User: The target is a Uma2 family endonuclease from Clostridiaceae, possibly just one domain of it: MEVKNLKPKVSLQEFNEFEKESDKPLEYINGYVYAKSFSSMAHNQIVTKINGEIQRQLRGKPCKVFSEQIEVILGENRVKPDVFIVCKQNDKFERIGQSFLTIPTIIFEVVSPSNASLDTVVKMDLYAKFGIREYNLVYQDGVIHKYILNEYGNYYFDKDYRKGEKYISSSMIGLTLDTEFIFEDLEF

The starting design is a 67-residue minibinder: MTITERVTKEYREVLNEASKRGEKEEAKKLFFYYLLYMNAEGEEEKKYWRKKLKKYMKKLKKLFASQ

In silico complex, binder last:
């Protein structure tokens, strides 16, 4: 099945102009512009909890965690993952302005019922192309699906973690998440 | 085991076989059907995508068995 986009492609220069005038964060993937949806309260709380749990565990390590608004440059593509972990290469982070050139080791994307499945497929394909080792889909009903990049450049589904199970990263030894904490108390 | 847990277990097995074989386009299409199933709202849409996904998984299993 082919994924089809209804909007015309634009150049990177055109994207940069659109971003200057946009009220919403934009992503640029394979020549198409995507506006990021306004996050629900539950989506925001999940992102915040994941970020906080990772932040504490990265103290003293050559890696940083970021969420939602920080851009990652993947060739000509520009993405803003919900949560990502980036680690120093040759004792430095490579950047252009406030955007990372350094490729994240781990990405988490929080899926909402209204998320476009097409956008998720496009991002997974892109992340595989650029060698992002671990890609996590976080469902708001309380499960994390962990995908790991194999030697052929394809993701395989390593494990799911339901609420109450301890998520364990395959890419960063010792990195864990308390899924009970992440998924508790999401009603407002 | 719930229906979704059974579907996910089968999806994982088929996806991982496709990925091991380097079948990038097949893996991508399988992932797309699985996401449509997981993101489906309401019983009718869920059943529709479950059927599509199961049919495609059956096709892939036959393909892999013949290789």
């Amino acid at each position: 099945m082919e994924v089809k986009n209804l909007k015309p492609k634009v150049s990177l220069q055109e994207f940069n102009e659109f971003e200057k005038e946009s009220d919403k964060p934009l992503e640029y993937i394979n020549g198409y512009v995507y506006a990021k949806s306004f996050s629900s309260m539950a989506h925001n709380q999940i992102v915040t909890k994941i970020n906080g749990e990772i932040q504490r565990q990265l103290r003293g390590k050559p890696c940083k965690v970021f969420s939602e608004q920080i851009e990652v440059i993947l060739g000509e593509n520009r993405v803003k993952p919900d949560v990502f972990i980036v680690c120093k290469q040759n004792d430095k982070f490579e950047r252009i302005g406030q955007s990372f050139l350094t490729i994240p080791t781990i990405i988490f994307e929080v899926v909402s019922p209204s998320n476009a499945s097409l956008d998720t497929v496009v991002k997974m394909d892109l992340y595989a192309k650029f060698g992002i080792r671990e890609y996590n889909l976080v469902y708001q009903d309380g499960v994390i699906h962990k995908y790991i990049l194999n030697e052929y450049g394809n993701y395989y589904f390593d494990k799911d973690y339901r609420k109450g199970e301890k998520y364990i990263s395959s890419s960063m030894i010792g990195l864990t998440l308390d899924t009970e904490f992440i998924f508790e108390d999401l009603e407002f | 085991m719930t229906i979704t847990e059974r579907v996910t277990k089968e999806y994982r097995e088929v996806l991982n076989e496709a990925s091991k074989r380097g079948e990038k386009e097949e893996a991508k299409k399988l992932f797309f059907y699985y996401l449509l199933y997981m993101n489906a709202e309401g019983e009718e849409e869920k059943k529709y995508w479950r059927k599509k996904l199961k049919k495609y998984m059956k096709k892939l299993k036959k393909l892999f068995a013949s290789q």

Where does it sit?

Model: Its first helix lies along the target's strands around Tyr147, Tyr156 and Phe157. Its second meets the target's loop and helix from Ser117 to Asp125, along with nearby strand residues. The structures and binding effects, however plausible, are computed rather than measured. Each variant is compared with the baseline, the best design so far.

User: What happens with binder asparagine 16 to lysine, phenylalanine 31 to leucine and tyrosine 34 to phenylalanine?

Model: This variant is far less likely to bind, by the model. In the baseline, Asn16 hydrogen-bonds to the backbone of target Phe157, Phe31 nestles among target Thr120, Val121, Met124, Leu137 and Tyr147, and Tyr34 rests against target His145. The variant cannot be placed reliably, and no single mutation can be blamed.

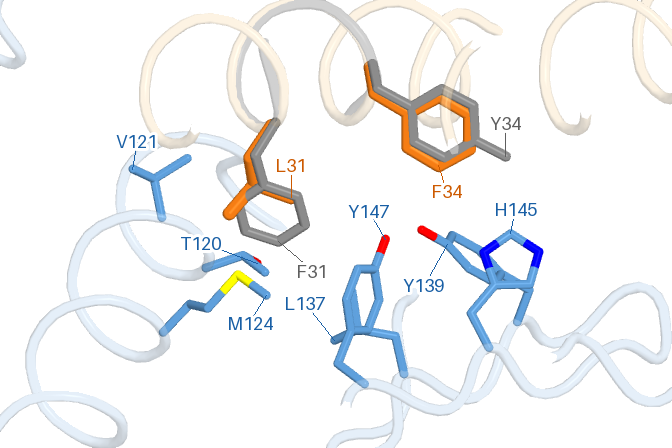
Phenylalanine 31 to leucine and tyrosine 34 to phenylalanine are overlaid on the baseline pose, with old side chains gray, new ones orange and target residues, including Met124 and His145, blue. Throughout, dashed lines are the polar contacts of just the one model drawn; the text counts only contacts that most of the models share.

User: What about leucine 35 to asparagine?

Model: It is predicted to weaken binding. Leu35 touches target Ser117 and Thr120, while asparagine keeps only Thr120. Binder Lys28 and Phe32 also lose contact with target Val121 and Ser117, respectively. A polar amide probably fills this spot less well than leucine.

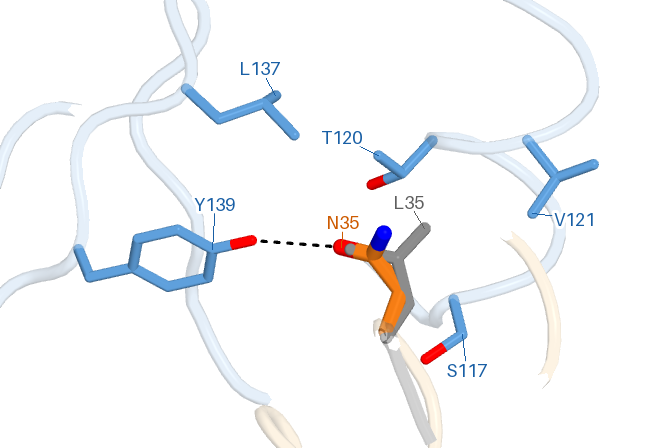
Leucine 35 to asparagine is shown beside target Ser117 and Thr120.

User: And leucine 35 to tyrosine?

Model: This is expected to reduce affinity. Tyrosine keeps leucine's contacts, reaches target Val111 and Val121, and hydrogen-bonds to target Thr120. However, binder Lys28 and Phe32 suffer the same losses as before, and binder Asn39 loses its hydrogen bond to target Ser117. The larger ring seems to fit at its neighbors' expense.

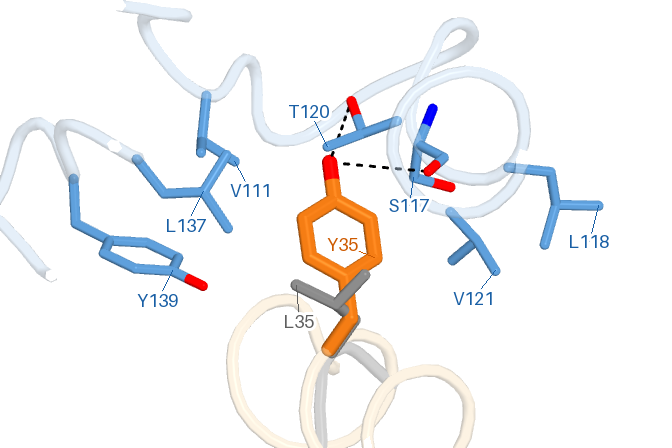
Leucine 35 to tyrosine appears with target Val111, Ser117 and Thr120.

User: What does leucine 15 to proline do?

Model: By the model, it makes the design much less likely to bind. Leu15 leans on target Tyr147, whereas the proline variant has no dependable placement. Proline lacks the backbone hydrogen that helical hydrogen bonding needs, so it may distort the first helix.

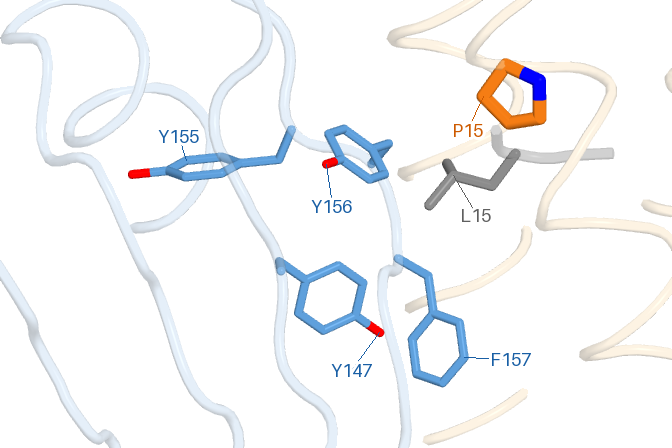
Leucine 15 to proline is drawn near target Tyr147 and Tyr156.

User: How about leucine 35 to proline, asparagine 39 to threonine and glutamate 41 to lysine?

Model: The variant is predicted to bind more weakly. Position 35 trades target Ser117 and Thr120 for Ala116, and position 39 exchanges its hydrogen bond to target Ser117 for contact with Ala116 and Tyr139. Loop position 41 only grazes target Pro113 either way, while binder Phe32 loses target Leu118. Proline within a helix is a plausible cause, though it is not isolated here.

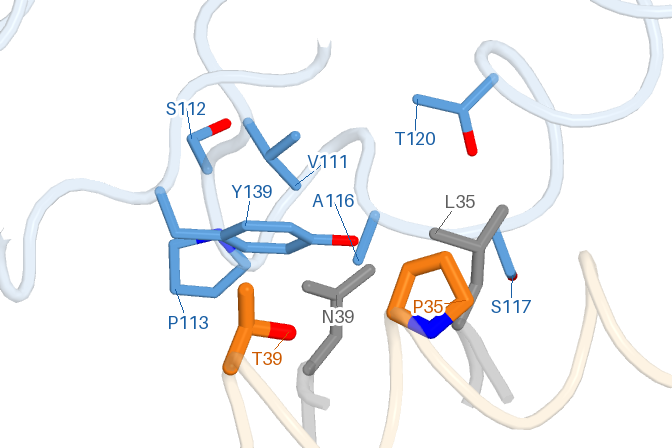
Leucine 35 to proline and asparagine 39 to threonine appear with target Ala116, Ser117 and Tyr139.

User: And lysine 28 to histidine?

Model: It is expected to reduce affinity sharply. Lys28 lies against target Val121 and Asp125, but histidine retains only Val121, and binder Phe32 loses target Ser117. Shorter and mostly uncharged, histidine is probably a poorer partner for the acidic Asp125.

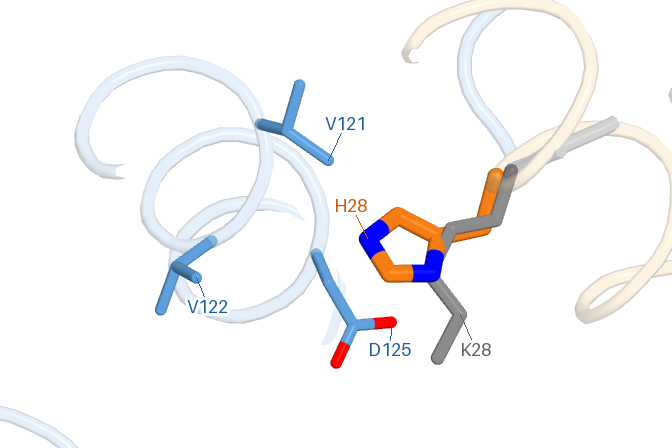
Lysine 28 to histidine is shown with target Val121 and Asp125.

User: What about phenylalanine 31 to glutamate?

Model: That variant is far less likely to bind, by the model. Phe31 occupies the largely hydrophobic patch around target Val121, Met124 and Leu137, and with glutamate no convincing complex emerges. Burying a charge there would presumably be costly.

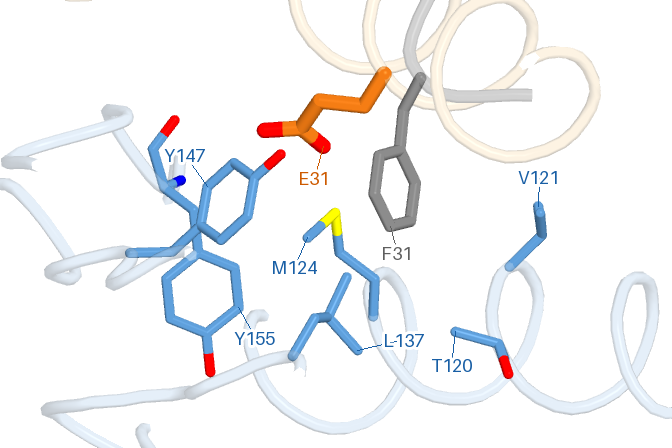
Phenylalanine 31 to glutamate is drawn among target Val121, Met124 and Leu137.

User: What comes of tyrosine 11 to phenylalanine, asparagine 16 to glutamate and phenylalanine 31 to tryptophan?

Model: Together they are predicted to weaken binding greatly. The binder adopts a different pose, with Phe11 on target Val3, Glu16 on target Leu6, and Trp31 on target Val3, Lys7 and Pro8. Gone are Tyr11's hydrogen bond to target Tyr147, Asn16's bond to the target backbone and Phe31's hydrophobic contacts. Any of the mutations could contribute to the move.

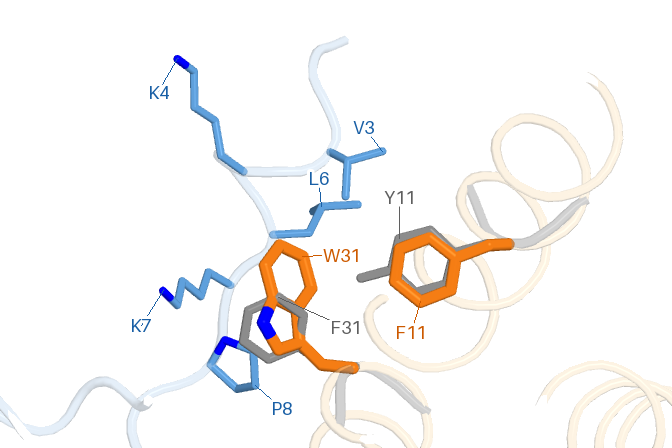
Phenylalanine 31 to tryptophan and tyrosine 11 to phenylalanine appear near target Val3, Lys7 and Pro8, with the baseline binder overlaid on the variant's pose.

User: And leucine 35 to arginine?

Model: The model makes this variant much less likely to bind. Leucine's fit against target Ser117 and Thr120 gives way to an uncertain placement. Considering asparagine, tyrosine and proline too, the position seems to suit a medium-sized, nonpolar residue that supports a helix.

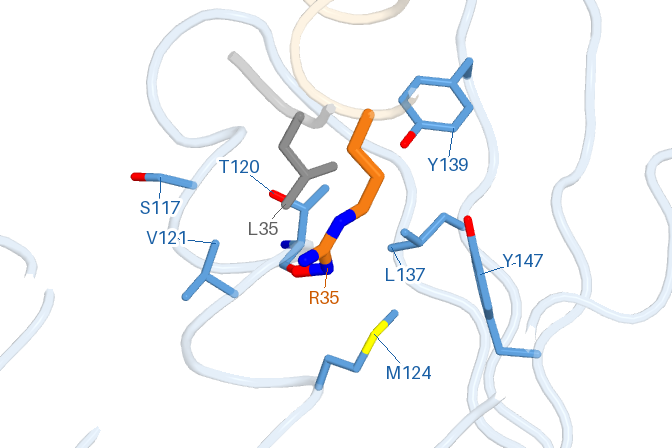
Leucine 35 to arginine is shown near target Ser117, Thr120 and Tyr139.

User: What does leucine 15 to phenylalanine do?

Model: It is predicted to strengthen binding, and this variant becomes the baseline. Phe15 keeps leucine's contact with target Tyr147 and adds Tyr156. Its broader ring probably covers this aromatic surface more fully.

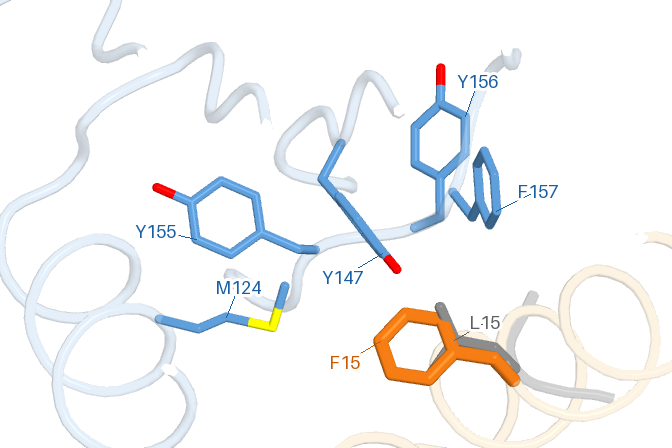
Leucine 15 to phenylalanine appears beside target Tyr147 and Tyr156.

User: How about threonine 8 to valine, arginine 21 to lysine and glutamate 23 to leucine?

Model: The combination is expected to reduce affinity, so it is dropped. Val8 touches target Phe157 as threonine does, and positions 21 and 23 have no consistent target partner before or after. Binder Met38 even gains contact with target His145. The contacts do not explain this result.

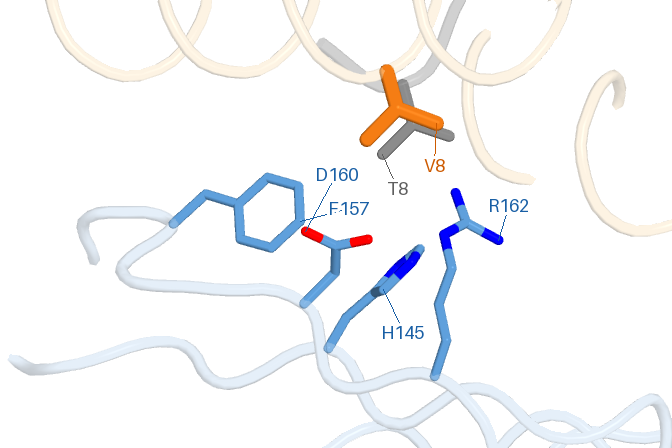
Threonine 8 to valine is drawn with target His145 and Phe157.

User: And lysine 20 to phenylalanine?

Model: This variant is predicted to bind more tightly, so Phe20 joins Phe15 in the baseline. Lys20 has no lasting contact with the target, whereas phenylalanine reaches target Asn150, Tyr152 and Tyr156. The ring appears to extend the interface along the first helix.

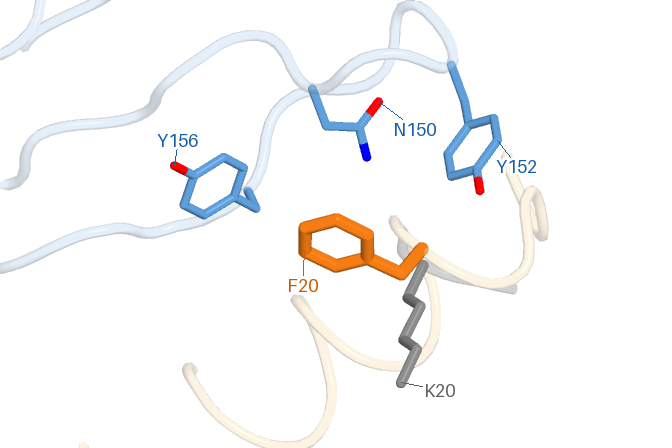
Lysine 20 to phenylalanine is shown with target Asn150, Tyr152 and Tyr156.

User: What about lysine 29 to glutamine, tyrosine 34 to glutamate and asparagine 39 to threonine?

Model: These are expected to enhance affinity, and all three enter the baseline. Position 29 stays off the interface, and Glu34 keeps tyrosine's contact with target His145. Position 39 gives up target Pro113 and the Ser117 hydrogen bond to settle against target Val111, Ser112, Ala116 and Tyr139. Binder Leu35 gains target Val111 and Tyr139, and binder Phe15 gains target Met124, though binder Lys24 loses target Asn154.

Closer packing around Thr39 may help, but it cannot take sole credit. It is never tried alone, and it also occurs in the discarded Pro35 variant.

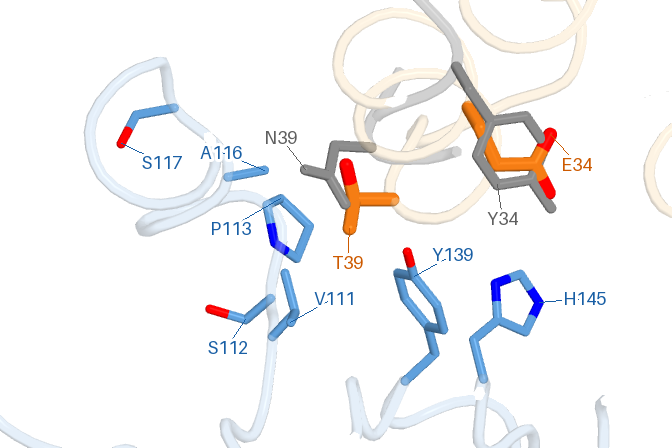
Asparagine 39 to threonine and tyrosine 34 to glutamate appear with target Val111, Ala116, Tyr139 and His145.

User: What happens with asparagine 16 to histidine?

Model: Binding is predicted to weaken. Asn16 sits against target Tyr156 and Phe157 and hydrogen-bonds to the latter's backbone, while histidine merely brushes Tyr156. The small amide probably has a geometry suited to the strand's edge that the ring cannot match.

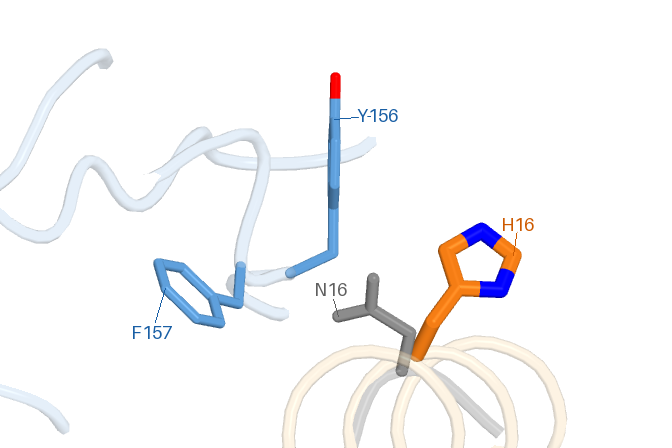
Asparagine 16 to histidine is drawn beside target Tyr156 and Phe157.

User: And arginine 12 to lysine, phenylalanine 20 to aspartate and lysine 28 to isoleucine?

Model: This variant is less likely to bind, by the model. Lys12 still touches target Phe157 and hydrogen-bonds to the Asp158 backbone, but lacks arginine's bond to the Phe157 backbone. Asp20 loses target Tyr156 and only skims Asn150. Ile28 meets target Met1, giving up Val121 and the baseline's salt bridge to Asp125. Binder Lys24 pairs with Asp125 instead, and binder Thr39 loses target Ser112. The mutations' effects cannot be separated.

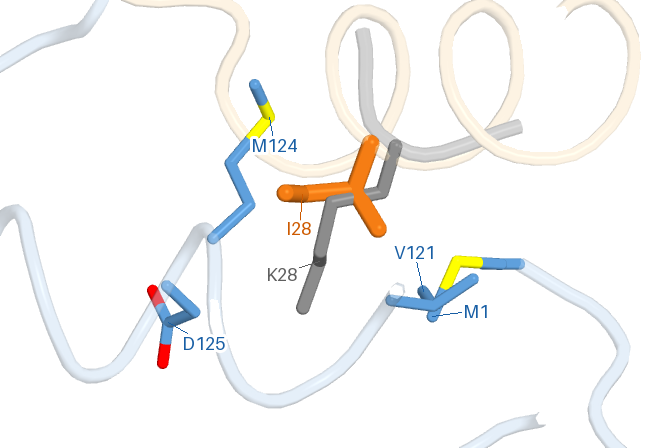
Lysine 28 to isoleucine is shown with target Met1, Val121 and Asp125.

User: What does phenylalanine 15 to arginine do?

Model: It is predicted to weaken binding. Phe15 contacts target Met124, Tyr147, Tyr156 and Phe157, of which arginine keeps only Tyr147, adding a hydrogen bond to the backbone of target Tyr155. Binder Ser19, Phe20 and Lys28 also lose contacts. The new bond apparently cannot replace the ring's broad packing.

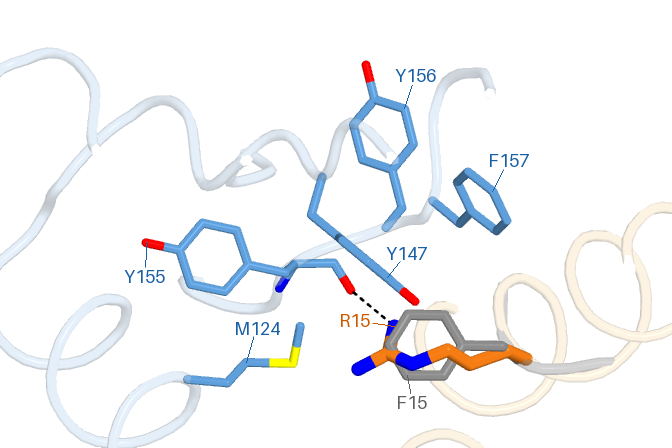
Phenylalanine 15 to arginine appears among target Met124, Tyr147, Tyr155 and Tyr156.

User: Which design comes out best overall?

Model: The best combines leucine 15 to phenylalanine, lysine 20 to phenylalanine, lysine 29 to glutamine, tyrosine 34 to glutamate and asparagine 39 to threonine. It is predicted to bind far more tightly than the start, with a confidently modelled interface.

Its sequence is: MTITERVTKEYREVFNEASFRGEKEEAKQLFFYELLYMTAEGEEEKKYWRKKLKKYMKKLKKLFASQ

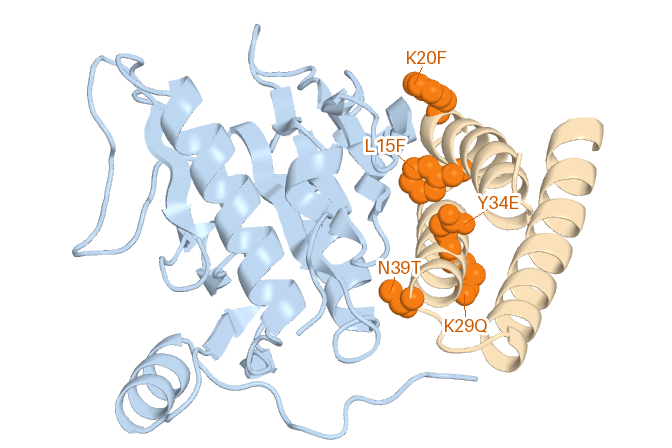
The whole complex shows the target in pale blue and the binder in pale orange, with side chains that differ from the start as orange spheres.

User: What does this target want from a binder?

Model: On the binder's first helix, the predictions favor aromatic rings at 15 and 20, against the surface around target Tyr156. They also favor Asn16 bonding to the strand backbone. Binder Tyr11, Arg12 and Ser19 add hydrogen bonds, and Glu5 pairs with target Arg162, though none of these is varied alone.

On the second helix, they favor Phe31 in the hydrophobic patch, leucine at 35, and a long, positive Lys28 near target Asp125. Binder Phe32 and Met38 extend the packing, while Thr39 is favored as part of a set with Gln29 and Glu34.

They argue against proline within either helix, charge at 15, 31 or 35, histidine at 16 or 28, and a small polar or bulky aromatic side chain at 35.